The site on this bacterial NifU-like protein posed a problem of mixed chemistry. Acidic side chains, arginines and nonpolar groups shared one surface of helices and loops, and a binder covering it had to repay the cost of displacing water from any polar group it buried.

Target sequence: MSDAADLYQELILQHSRTPRHFGPLPQATHTAAGDNPLCGDRYQIRVQVDENGIIRDGAFEGVGCAISKASGSLLLDAVIGHSRDEFERLFQDFHAVVRGDEQSPAAIARLGKLAAFAGIWKYPARVKCAILCWHALRGALAGEHSATTE

Starting design, a 72-residue minibinder: GINEDIDKAFGMFLGMDSSKEEIIEALKEIRKKYRPSKRSLRRIKVLLELIEKDFGFNDDDYKIEKELLKPN

Here is the predicted structure of the unmutated complex.
Amino acid sequence: MSDAADLYQELILQHSRTPRHFGPLPQATHTAAGDNPLCGDRYQIRVQVDENGIIRDGAFEGVGCAISKASGSLLLDAVIGHSRDEFERLFQDFHAVVRGDEQSPAAIARLGKLAAFAGIWKYPARVKCAILCWHALRGALAGEHSATTE
Amino acid sequence: GINEDIDKAFGMFLGMDSSKEEIIEALKEIRKKYRPSKRSLRRIKVLLELIEKDFGFNDDDYKIEKELLKPN
């Protein structure tokens, strides 16, 4: 394992133990739930989106494994201050990398700290953990309600 | 080498197919087989903290963790 892998493992630990943006968001304009029943991951995602479509603030709360919690923390770090369209592009890029459909160094480098999840495709069950909060945010931005779909 | 064996232990955690006890046993075997550097002990520590986060530790687990992380 390279020195970069050591840094990524420590980043996942840091964001799983002390997630950024963890808690309530009273000014939220959009909210949705994400649920992974196989792993027991359950999160509520809340964002404040302004009239120009910019995500001005975000928070999440809930329970889950280290991978899902770190991914939620890093997701919100990456999208606050950015547009809905920028989030959707980032999600497409992130999803392709974590599924293993995209492995180029340039594509991984564009993810910044999210590159910590680039090896997840080797562990298919963890792909769902890594993308759960991303699907919830996409749902929140689409105006879906917070109810779990079964 | 030691790096490959530590990588395998991380894979056991990420793969979700192994119990807490199985991963800790893999780390015990690494500690027996090698004299880990400070960098390698830090990698082992990161994995133990991830295991604690997801599985929880009892008093025996913390005692084992202390033994695994002793300097050489």
């Amino acid at each position: 394992m390279s020195d970069a892998a050591d840094l990524y493992q420590e980043l996942i630990l840091q964001h799983s133990r002390t997630p950024r943006h963890f808690g309530p968001l009273p000014q939220a304009t959009h909210t949705a739930a994400g649920d992974n029943p196989l792993c027991g991951d359950r999160y509520q995602i809340r964002v404040q989106v302004d009239e120009n479509g910019i995500i001005r603030d975000g928070a999440f709360e809930g329970v889950g494994c280290a991978i899902s919690k770190a991914s939620g923390s890093l997701l919100l770090d990456a999208v606050i201050g950015h547009s809905r369209d920028e989030f959707e592009r980032l999600f497409q890029d992130f999803h392709a990398v974590v599924r293993g459909d995209e492995q180029s160094p340039a594509a991984i480098a564009r993810l910044g700290k999210l590159a910590a999840f680039a090896g997840i495709w080797k562990y298919p069950a963890r792909v769902k953990c890594a993308i759960l909060c991303w699907h919830a945010l996409r749902g929140a931005l689409a105006g879906e309600h917070s109810a779990t779909t079964e | 080498g030691i790096n490959e064996d530590i990588d395998k232990a991380f894979g056991m955690f990420l793969g979700m197919d192994s119990s807490k006890e199985e991963i800790i046993e893999a780390l015990k075997e690494i500690r027996k087989k090698y004299r880990p550097s400070k960098r390698s002990l830090r990698r082992i520590k990161v994995l133990l903290e991830l295991i604690e986060k997801d599985f929880g530790f009892n008093d025996d687990d913390y005692k084992i963790e202390k033994e695994l992380l002793k300097p050489n």

Nothing was measured at the bench: every structure and every outcome here was computed. Each round mutated the best design so far, called the reference, and was compared with it. At the outset, the binder met the target through helix 1, the loop after it, and helix 3.

## Round 1: F10M and R42K

Binder F10, in helix 1, rested against target Q9, while R42, in helix 3, formed a salt bridge with target E10. Engineered together into the reference, F10M and R42K loosened predicted binding.

M10 touched target A4 and Q9, and K42 kept the bridge to E10, but binder R39 lost its salt bridges to target D3 and D6. The cost could not be assigned to either mutation, and both were dropped.

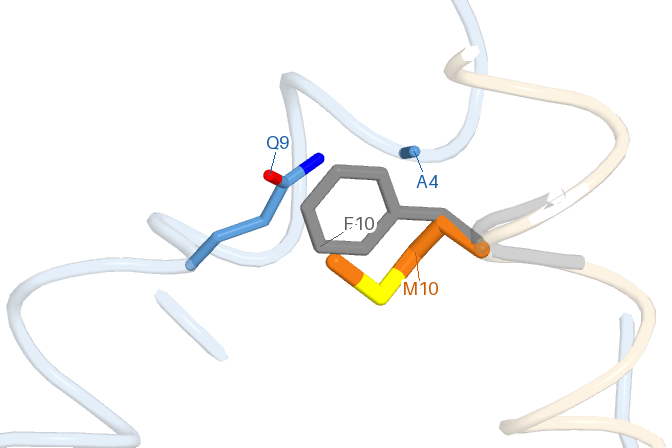
F10M beside target A4 and Q9, with the old side chain in gray, the new one in orange and target residues in blue. These views use one predicted model apiece and draw its polar contacts as dashes; the discussion ignores those that don't recur across predictions.

## Round 2: K28Q

K28Q removed a positive charge from binder helix 2, where the lysine had no lasting contact with the target. The predicted affinity of the variant, set against the reference, came out about even.

Q28 did not engage the target either, which probably explained the indifference. K28 was retained.

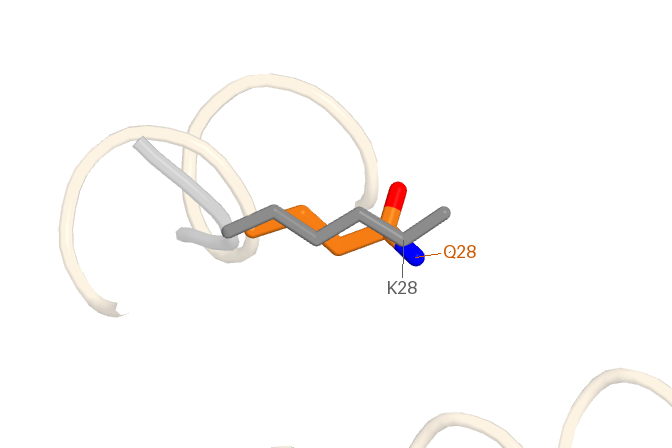
K28Q, with no target residue near enough to be drawn.

## Round 3: G15L

G15L placed a bulky side chain at the end of binder helix 1, where glycine had only grazed target Y123. The thing to know about this mutation was that it greatly weakened the modelled interaction.

The variant could not be placed reliably on the target, so there were no new contacts to read. Leucine may have been too large for the space beside Y123. It was discarded.

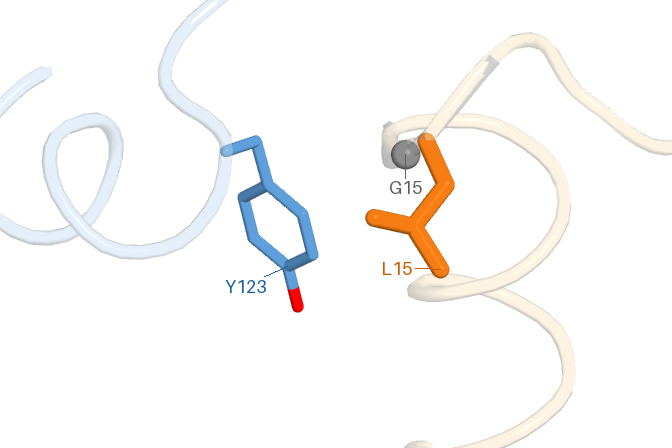
G15L beside target Y123.

## Round 4: R39V

R39V replaced the arginine in binder helix 3 that paired with target D3 and D6. Variant versus reference in predicted binding: roughly equivalent.

V39 made only glancing contact with target D6. The salt bridges apparently contributed little, as is common for ion pairs that compete with water, so their loss alone was unlikely to explain round 1. The reference kept R39.

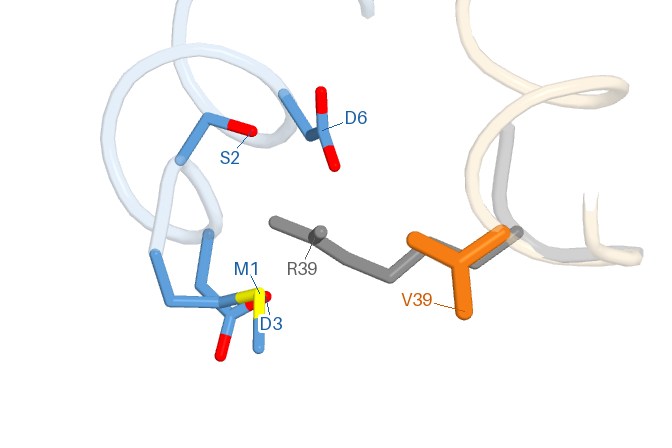
R39V near target M1, S2, D3 and D6.

## Round 5: L14R

L14R put a charge in binder helix 1, where leucine lay against target I67 and Y123 and hydrogen-bonded through its backbone to target R126. In our computational screen, the mutation was predicted to weaken binding severely.

No trustworthy bound arrangement emerged. Arginine plausibly spoiled a hydrophobic contact while bringing positive charge close to target R126. L14 stayed.

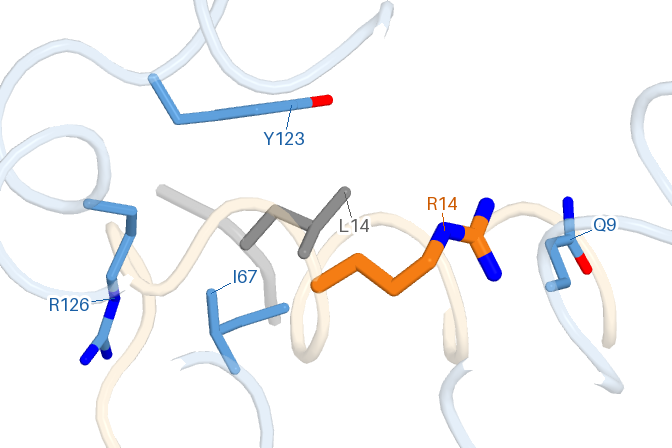
L14R among target Q9, I67, Y123 and R126.

## Round 6: G15A and E65K

G15A added a methyl group where the binder skimmed target Y123, and E65K reversed a charge in binder helix 4 that had no persistent partner on the target. Built into the reference, the pair tightened predicted binding.

A15 now sat against Y123, while K65 remained unengaged. A methyl may have filled a gap too small for leucine, and alanine also favors helices more than glycine does. Neither mutation was tested alone, however, so a contribution from E65K could not be excluded. Both were carried into the new reference.

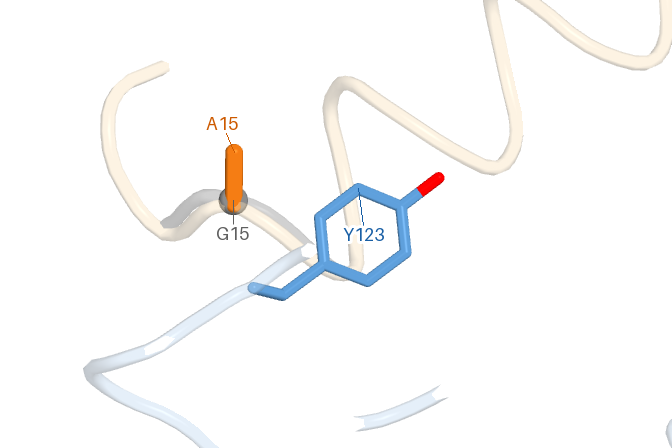
G15A beside target Y123.

## Round 7: E49V

E49V altered a glutamate in binder helix 3 that leaned on target L13 and formed a salt bridge with target R17. The variant's computed affinity came out far behind that of the reference.

V49 touched both residues but could not pair with the arginine's charge. Binder K53 also lost its hydrogen bond to the backbone of target G64, and binder D54 its packing against target A66. The E49 salt bridge may have helped position the neighboring stretch of helix, though valine's low helix propensity could also have mattered. E49 was kept.

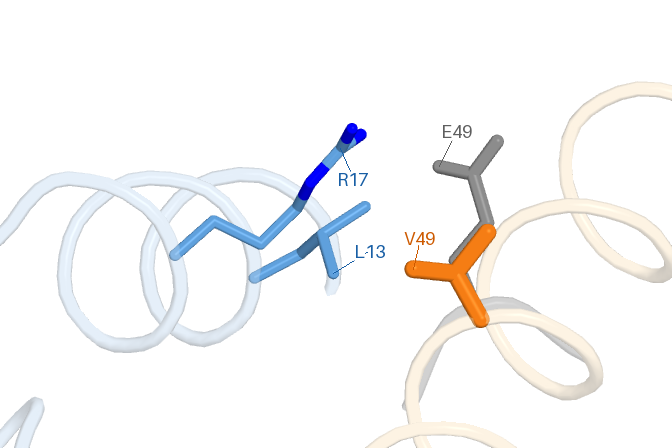
E49V beside target L13 and R17.

## Round 8: M16K

M16K changed the binder loop methionine that nestled against target L38, C39 and R126. The point to note was that it weakened the predicted interaction.

K16 contacted target A125 and R126, giving up L38 and C39 and putting like charges close together. Repulsion and lost nonpolar contact were both plausible costs. The mutation was set aside.

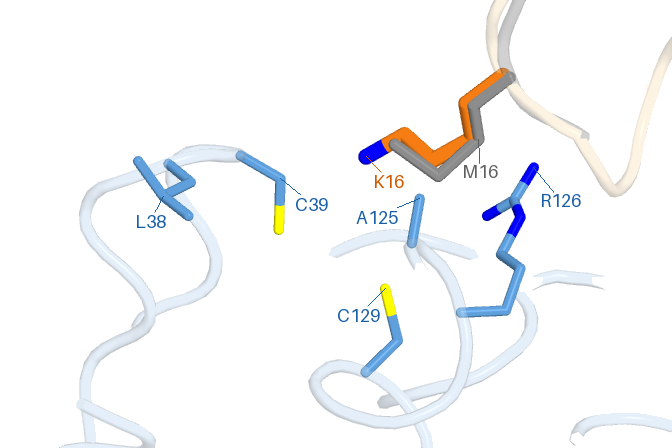
M16K among target L38, C39, A125, R126 and C129.

## Round 9: K53I

K53I replaced a lysine in binder helix 3 that touched target S16, hydrogen-bonded to the backbone of target G64 and sat near the positive charge of target K69. K53I versus the reference in modelled binding: stronger.

I53 fitted against target S16, R17 and A66. Elsewhere, binder F13 gained packing against target R126, while binder D54 lost its packing against A66. Nonpolar coverage, perhaps helped by relief of repulsion, seemed to outweigh the lost hydrogen bond. K53I joined G15A and E65K in the reference.

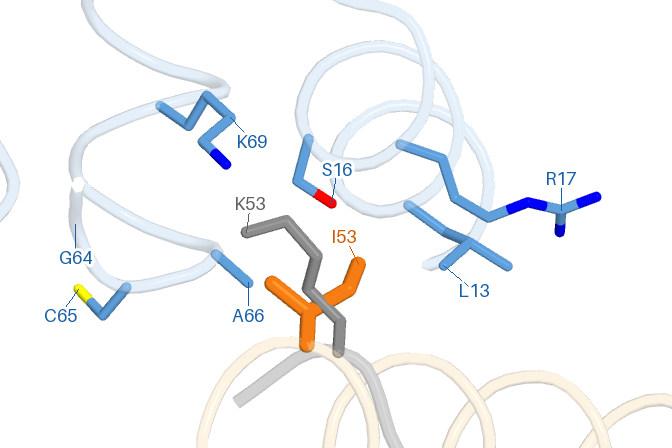
K53I among target L13, S16, R17, G64, C65, A66 and K69.

## Round 10: M16D

M16D introduced an acid into the binder loop, where methionine now contacted target C39, A125 and R126. In our screen, it was predicted to weaken binding.

D16 formed a salt bridge with R126 but no longer reached C39 or A125, and binder F13 lost its packing against R126. Since charges of both signs had fared worse here, methionine's flexible, nonpolar side chain was probably what suited the site. M16 remained.

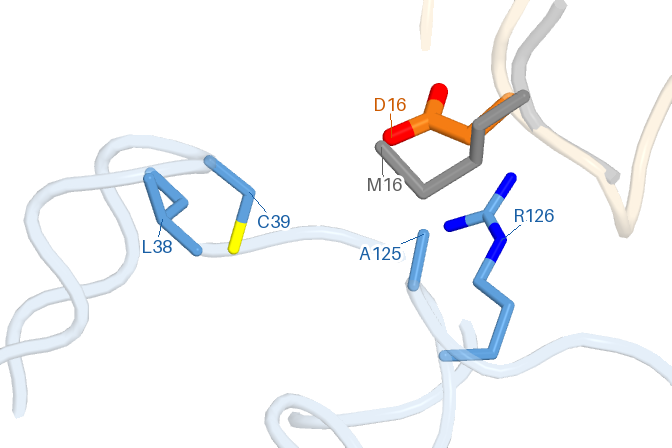
M16D among target L38, C39, A125 and R126.

## Round 11: N3M and D17G

N3M, in binder helix 1, and D17G, in the following loop, changed residues with no sustained target contact. Introduced into the reference, they roughly preserved predicted binding.

Neither new residue engaged the target. Binder R43 gained a hydrogen bond to target Q9 and binder F13 lost its packing against target R126, shifts that were perhaps minor or offsetting. Neither mutation was adopted.

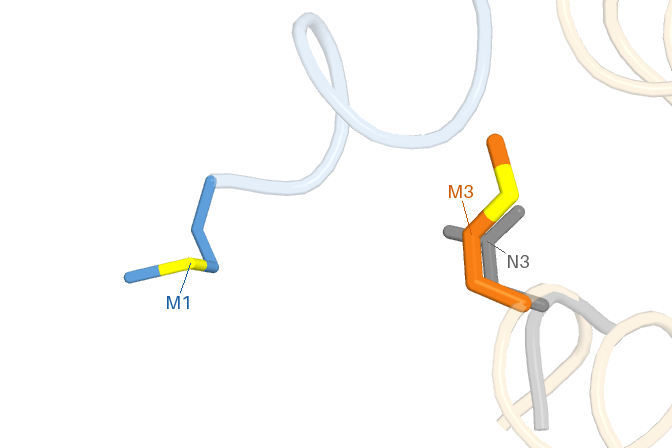
N3M near target M1.

## Round 12: F13W and K66E

F13W enlarged an aromatic residue in binder helix 1 that lay against target R126 and made a backbone hydrogen bond to it. K66E reversed a charge in binder helix 4 with no regular target partner. The double variant's expected affinity came out about level with the reference.

W13 kept the hydrogen bond but packed against target I67 instead, while binder L14 lost its contact with I67. Binder E66 found no partner. This looked like an exchange of contacts, although the mutations could also have cancelled each other. The reference was unchanged.

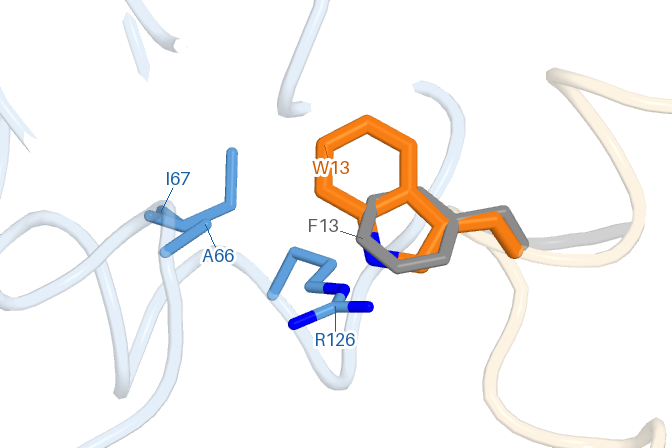
F13W near target A66, I67 and R126.

## Round 13: F13W

F13W was next made alone, again replacing the binder phenylalanine beside target R126. The thing to know was that it left the predicted interaction essentially as strong as before.

Once more, W13 held the backbone hydrogen bond and took over target I67 from binder L14. This supported an even trade and suggested that K66E had mattered little. F13 stayed.

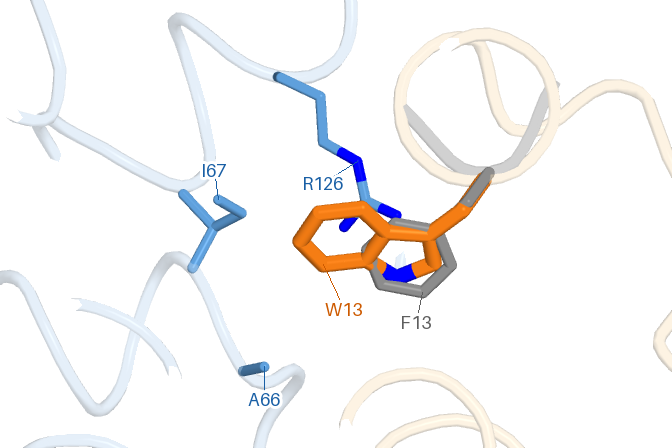
F13W with target A66, I67 and R126.

## Round 14: I53Q

I53Q put a polar amide in binder helix 3, where isoleucine covered target S16, R17 and A66. I53Q versus the reference in computed binding: weaker.

Q53 still touched S16 and A66, and it hydrogen-bonded to S16 and the backbone of R17. Target R126, however, lost its packing with binder F13 and a salt bridge with binder D54. The new hydrogen bonds may have done little more than replace bonds to water, suggesting that isoleucine's advantage lay in nonpolar fit beyond simple neutrality. I53 was retained.

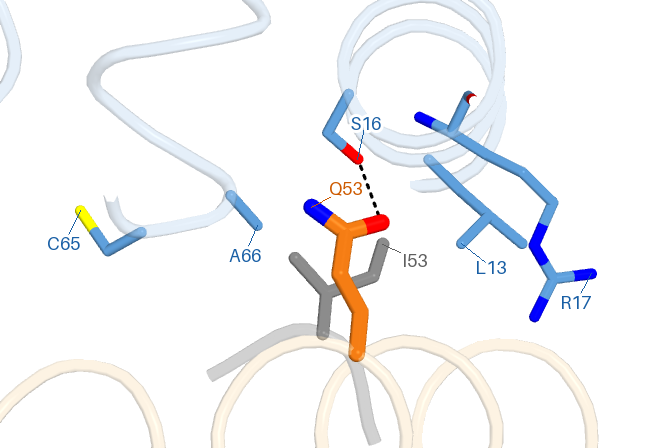
I53Q among target L13, S16, R17, C65 and A66.

## Round 15: F13R and R43K

F13R replaced the binder ring lying against target R126, and R43K shortened a residue in binder helix 3 that packed and paired with target D6. In our computational screen, the combination was predicted to weaken binding.

R13 kept the backbone hydrogen bond but brought a like charge near R126. K43 lost the salt bridge and only brushed target M1 and D6, and binder L14 came away from target I67. Either mutation could have been responsible, and both were dropped.

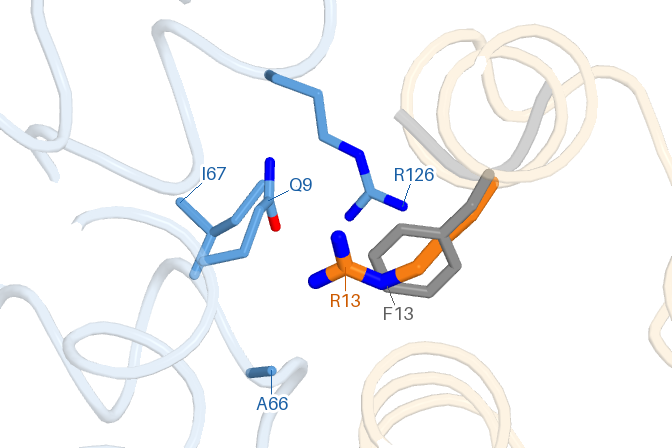
F13R among target Q9, A66, I67 and R126.

## Round 16: N3M

N3M was made alone near the start of binder helix 1, where asparagine had no stable target contact. Engineered into the reference, it left predicted binding about the same.

M3 stayed unengaged, and the hydrogen bond from binder R43 to target Q9 reappeared without evident benefit. Comparison with round 11 suggested that D17G was also close to neutral. N3M was not kept.

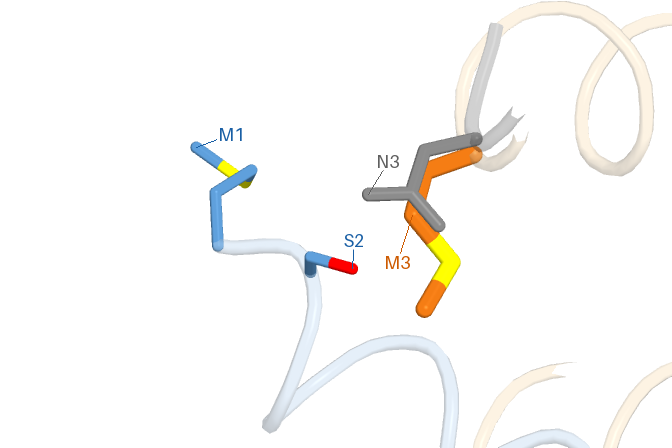
N3M near target M1 and S2.

## The resulting design

The best design was the reference established in round 9, carrying G15A, K53I and E65K. Its predicted binding was far better than that of the starting design, and its interface was modelled with confidence.

Final sequence: GINEDIDKAFGMFLAMDSSKEEIIEALKEIRKKYRPSKRSLRRIKVLLELIEIDFGFNDDDYKIKKELLKPN

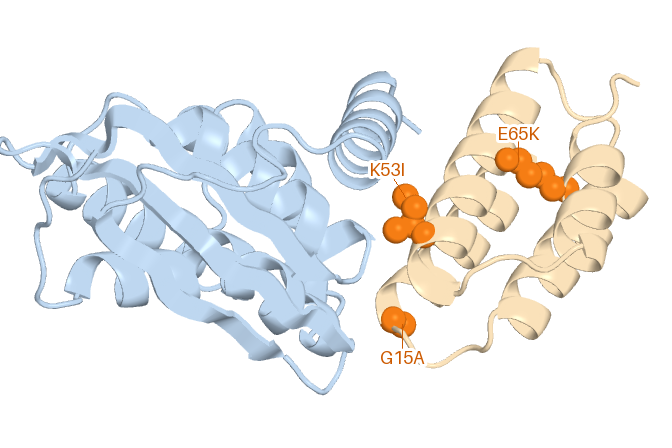
The whole final complex, with the target in pale blue, the binder in pale orange and side chains that differ from the start as orange spheres.

## What the predictions favored

Around the end of binder helix 1, the predictions favored fitted, nonpolar side chains: leucine at 14 against target I67 and Y123, a small residue at 15 against Y123, and methionine at 16 against target C39, A125 and R126. Alanine appeared to suit position 15, though its gain was seen only alongside E65K. Binder position 13 accepted phenylalanine or tryptophan, and the backbones of 13 and 14 hydrogen-bonded to target R126.

On binder helix 3, they favored glutamate at 49, paired with target R17, and nonpolar isoleucine at 53, over target S16, R17 and A66. Binder V46 and L50 covered target L13, and binder D54 bonded to target R126 and the A66 backbone, but these positions were never varied. Binder F10, R42 and R43 changed only in double mutants, leaving their individual worth open. The salt bridges of binder R39 seemed dispensable.

The changes to avoid were leucine-sized bulk at binder position 15, arginine at 14, charge of either sign at 16, valine in place of the acid at 49, lysine or glutamine at 53, and possibly positive charge at 13. Where a salt bridge or hydrogen bond came at the expense of nonpolar packing, as at 16 and 53, the predictions favored the packing.